# Side-chain replacements in a minibinder against a bacterial cupin

Target, a bacterial cupin: MKKLICAVWLAVLVSSAVYADDPAGIRVETLAKTSSSWDGTPLPAYPTDRPQITILRITIPAGTNLPLHTHPVINAGVLLSGELTVITEKDETLVLKAGDPIVEVVNKRHYGKNTGVGPAEILVFYAGSPEMPISVKQ

Starting binder: VEDMTKEELKAEFERILKELLERNPKDPQAQNGKAIFAALKRGGDIEDYRSFVRYFRRYLARQ

All structures and binding effects described here were computed rather than measured, and however plausible, they remain predictions.

## 1. S51→G

S51→G, in binder helix 3, was predicted to tighten binding. Serine had only grazed target E131 and P133, and glycine stayed marginally near E131. Binder D48 gained contact with P133, although binder Y55 lost target D49. Removing the side chain may have let the helix settle against the target loop. This design became the parent.

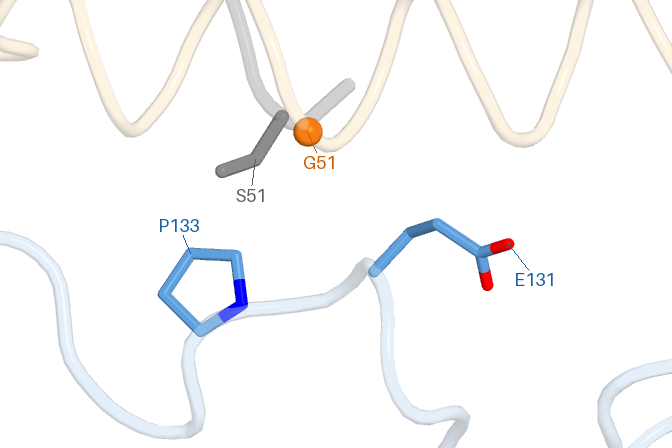
S51→G near target E131 and P133, with the old side chain in gray, the new one in orange and target residues in blue. Only one of the repeated predictions is pictured each time, with dashes for its possible hydrogen bonds; the discussion ignores those that don't recur across predictions.

## 2. A35→T + Y59→S

The predicted effect of A35→T + Y59→S was negative. Threonine, in helix 2, lay against target N107 as alanine had, while serine, in helix 3, gave up tyrosine's faint contact with target T48. Binder N32 also lost target P44. Neither replacement could be blamed individually, and the parent was kept.

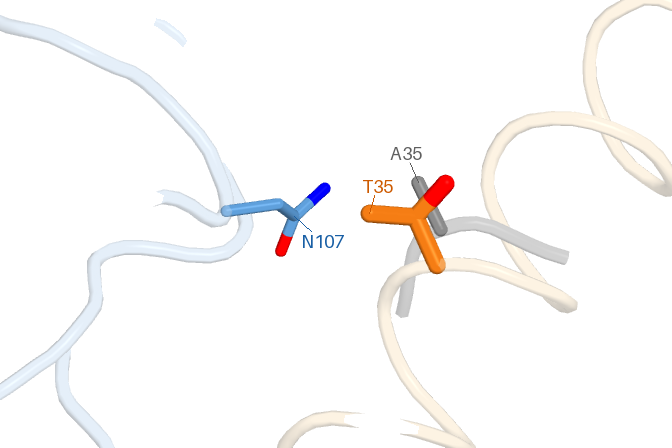
A35→T beside target N107.

## 3. A35→V + G44→N

A35→V + G44→N ranked far lower than the parent. Valine still touched target N107, but asparagine lost the binder loop's slight contact with target V136 and K137. These small changes did not explain so large a drop. A branched residue may fit poorly at 35, or the loop may need glycine's flexibility.

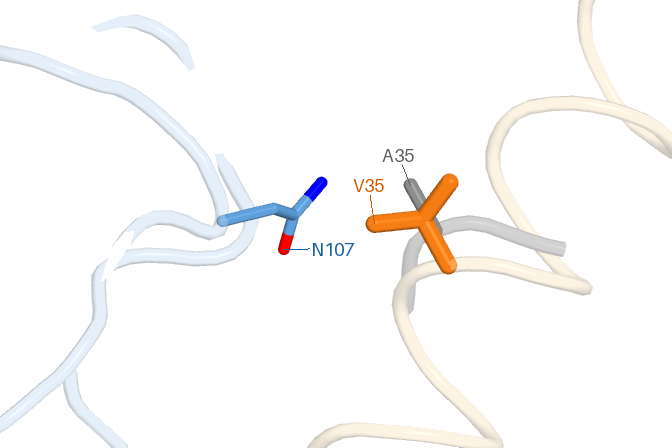
A35→V beside target N107.

## 4. R58→D

With R58→D in helix 3, the design was predicted to bind much more weakly. Arginine had formed salt bridges with target D49 and E131, despite lying near target R50. Aspartate paired with R50 instead, but lost both original bridges and put a negative charge beside E131. The acidic pair appeared to matter more.

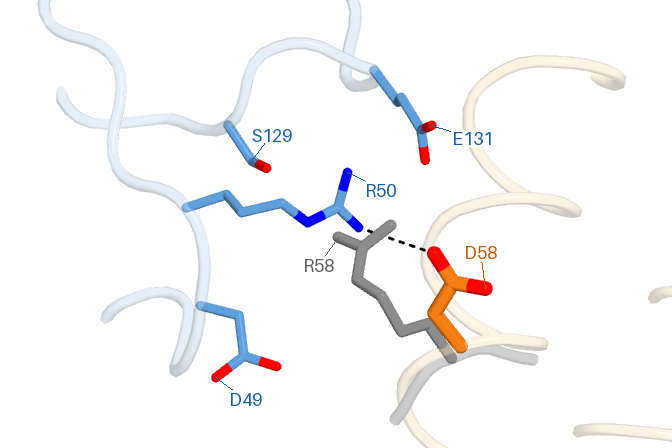
R58→D among target D49, R50, S129 and E131.

## 5. F52→Q

F52→Q was predicted to be very harmful. The phenylalanine, in helix 3, had rested against target P72, M132 and P133, whereas the variant could not be placed reliably on the target. A polar amide was probably a poor substitute for an aromatic ring on this hydrophobic patch.

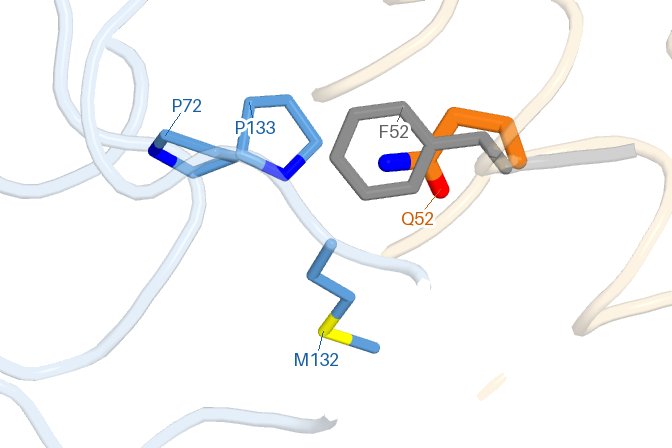
F52→Q overlaid on the parent's pose, with target P72, M132 and P133.

## 6. P28→F + R42→K

P28→F + R42→K, both in helix 2, gave what was expected to be a weaker binder. Phenylalanine contacted target P44 and A45, where proline had only brushed A45. Arginine had lain against target R109, despite their like charges, and hydrogen-bonded to target Q138; lysine scarcely reached either. That loss may have outweighed the added contact, though the replacements were not tested separately.

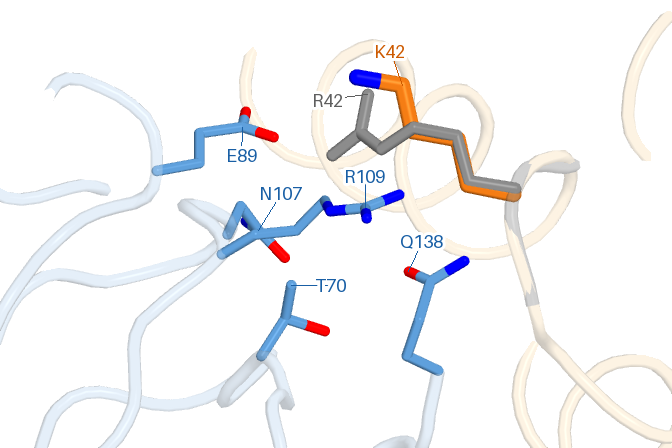
R42→K with target T70, E89, N107, R109 and Q138.

## 7. A35→R + G51→H

The design carrying A35→R + G51→H ranked far lower. No dependable binding arrangement emerged, so its contacts could not be assessed. In the parent, these small residues sat by target N107 and E131, respectively. A bulky side chain at either position could have held the helices off the surface.

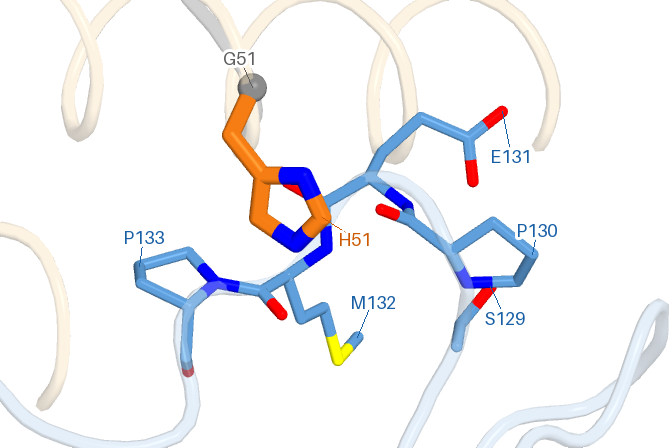
G51→H overlaid on the parent's pose, with target S129, P130, E131, M132 and P133.

## 8. A39→L + R62→N

A39→L + R62→N was predicted to weaken binding. In helix 2, leucine touched target T70, N107 and R109, but alanine's backbone hydrogen bond to target Q138 disappeared, as did the bond from binder R42 to Q138. In helix 3, asparagine lost arginine's hydrogen bond to target T48 and salt bridge with target D49. The new contacts apparently did not make up for these polar losses.

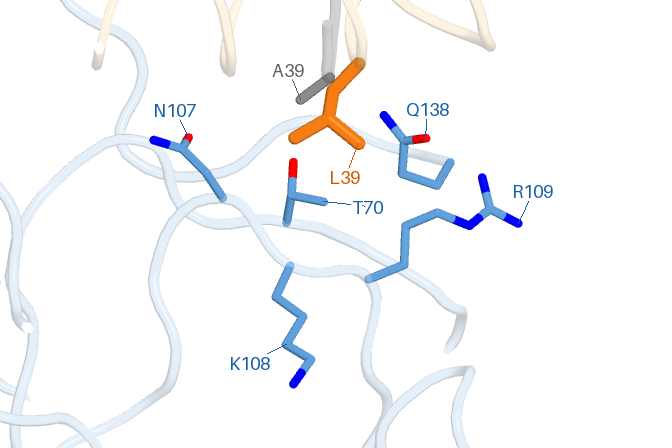
A39→L with target T70, N107, K108, R109 and Q138.

## 9. D48→M + F52→K

For D48→M + F52→K, the predicted effect was strongly negative. Both parent residues had contacted target P133, and the variant's position on the target was uncertain. Lysine would bring a charge to the hydrophobic patch. Given design 5, losing F52 could have been enough, leaving methionine's effect unknown.

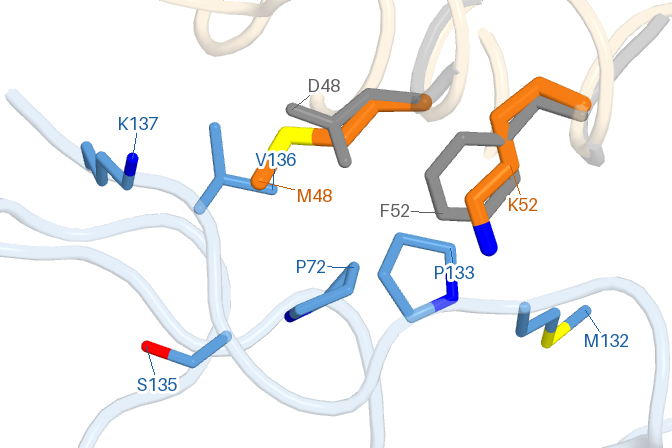
F52→K + D48→M overlaid on the parent's pose, with target P72, M132, P133, S135, V136 and K137.

## 10. N32→Q + A39→N

N32→Q + A39→N, in helix 2, was predicted to bind more tightly. Q32 preserved the contact with target P44 and the hydrogen bond to target N107. N39 kept the backbone bond to target Q138, reached target T70 and added a hydrogen bond to the N107 backbone, although binder R42 lost its bond to Q138. A short amide seemed well suited to this exposed stretch of backbone. Both replacements were carried into the new parent.

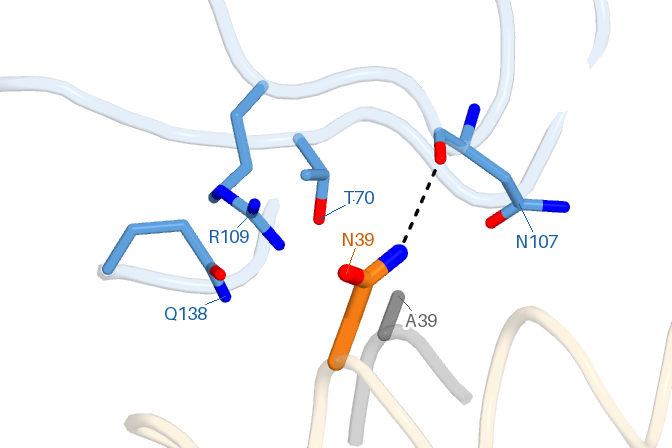
A39→N with target T70, N107, R109 and Q138.

## 11. G51→S

The reversal G51→S ranked lower. Serine now pressed against target P133, while binder D48 lost that contact, binder L40 lost target V136 and binder Y55 lost target P47. Some contacts formed elsewhere, but the result agreed with design 1 and suggested that even a small side chain disturbed the fit. Glycine was retained.

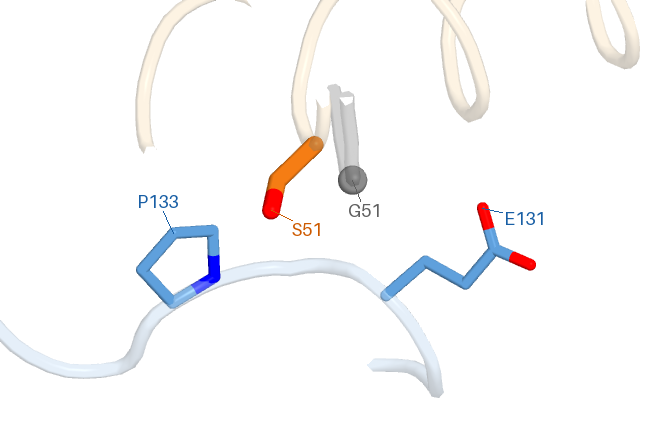
G51→S near target E131 and P133.

## 12. N39→A

Restoring alanine with N39→A was predicted to be harmful. The backbone bond to target Q138 survived, but the contact with target T70 and the bond to the target N107 backbone did not. Binder Q32 also lost its bond to N107. This isolated a contribution from N39, while the separate value of Q32 remained unknown.

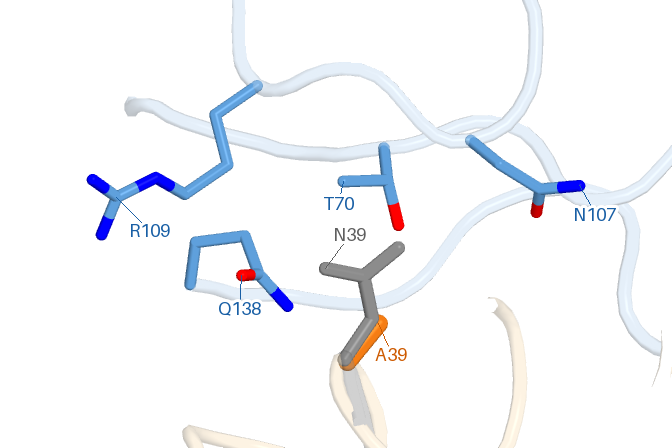
N39→A with target T70, N107, R109 and Q138.

## 13. R58→L

R58→L was expected to make a weaker binder. Leucine gave up the salt bridges with target D49 and E131 and only skimmed target R50 and E131. The drop was smaller than that from aspartate in design 4, consistent with one cost for removing the positive charge and another for reversing it.

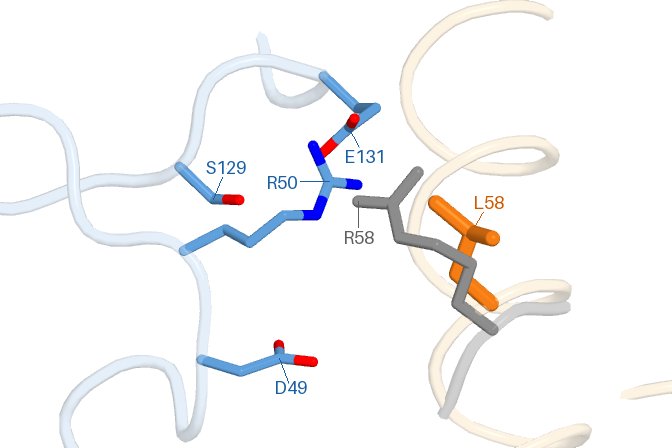
R58→L among target D49, R50, S129 and E131.

## 14. Q29→E

Q29→E, in helix 2, had a positive predicted effect. Glutamine had touched target T48 and hydrogen-bonded to the backbone of target Y46. Glutamate lay against target P47 and T48 and bonded to both the backbone and side chain of T48, probably because a carboxylate can accept hydrogen bonds from an NH and a hydroxyl together. Binder R58 also gained a bond to the target P130 backbone. This design became the parent.

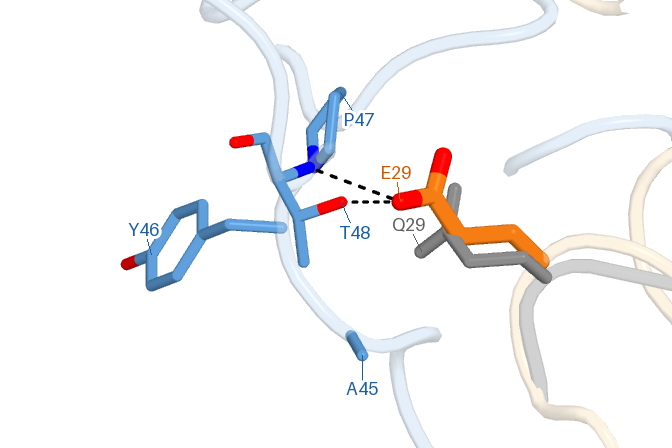
Q29→E beside target A45, Y46, P47 and T48.

## 15. N39→Q

With N39→Q, the design was predicted to bind more weakly. Glutamine still touched target T70 and kept the backbone bond to target Q138, but it rested against target N107 without bonding to its backbone. The extra methylene probably put the amide out of position. Asparagine was retained.

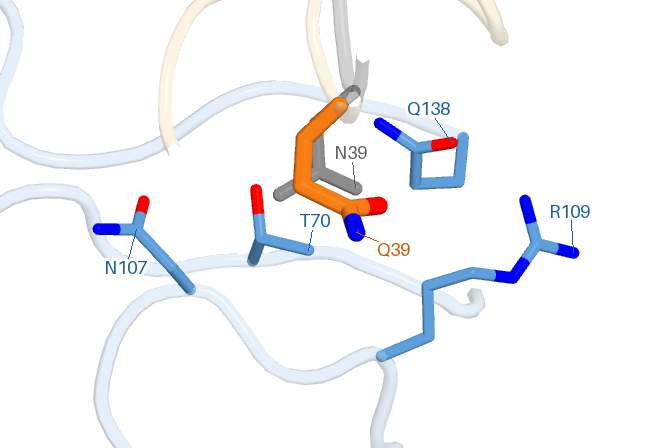
N39→Q with target T70, N107, R109 and Q138.

## 16. I36→T

I36→T, in helix 2, was predicted to be harmless, ranking about level with the parent. Threonine traded isoleucine's contact with target P72 for a hydrogen bond to target N107, while binder F52 lost target V136. The polar gain may have balanced the hydrophobic losses. The replacement was not adopted.

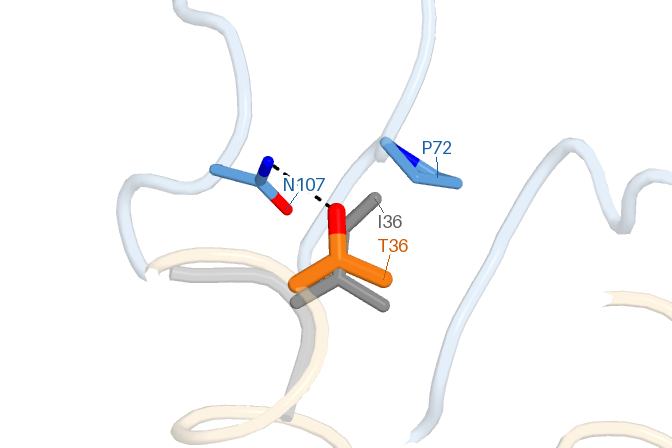
I36→T with target P72 and N107.

## Preferences of the target

Design 14 was the best overall. It carried Q29→E + N32→Q + A39→N + S51→G and ranked far higher than the starting binder, with a confidently modelled interface.

Final binder: VEDMTKEELKAEFERILKELLERNPKDPEAQQGKAIFANLKRGGDIEDYRGFVRYFRRYLARQ

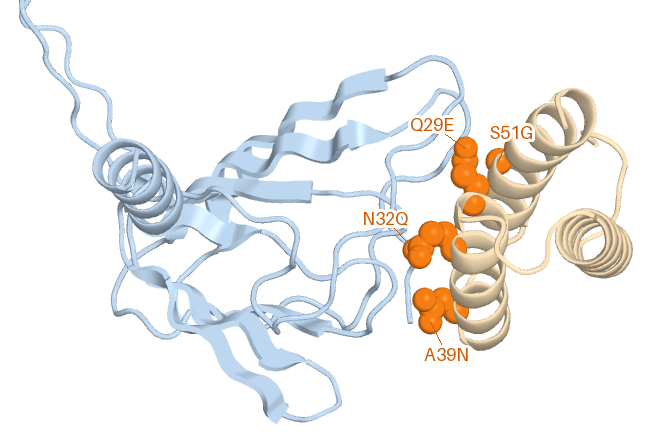
The final complex, with the target in pale blue, the binder in pale orange and side chains that differ from the start as orange spheres.

On binder helix 3, the predictions favored aromatic F52 on the patch of target P72, M132, P133 and V136, with glycine beside it at 51 and a positive R58 between target D49 and E131. Binder Y55 and R62 added contacts around target P47 to D49, though neither was varied alone.

On helix 2, they favored well-placed hydrogen-bonding groups: a carboxylate at 29 for target T48, and asparagine at 39 for the target N107 backbone. Position 36 accepted either isoleucine or threonine.

They disfavored a polar residue at 52, loss or reversal of the charge at 58, serine at 51, and a shorter or longer side chain at 39. Enlarging A35 also coincided with lower rankings, but always alongside another replacement.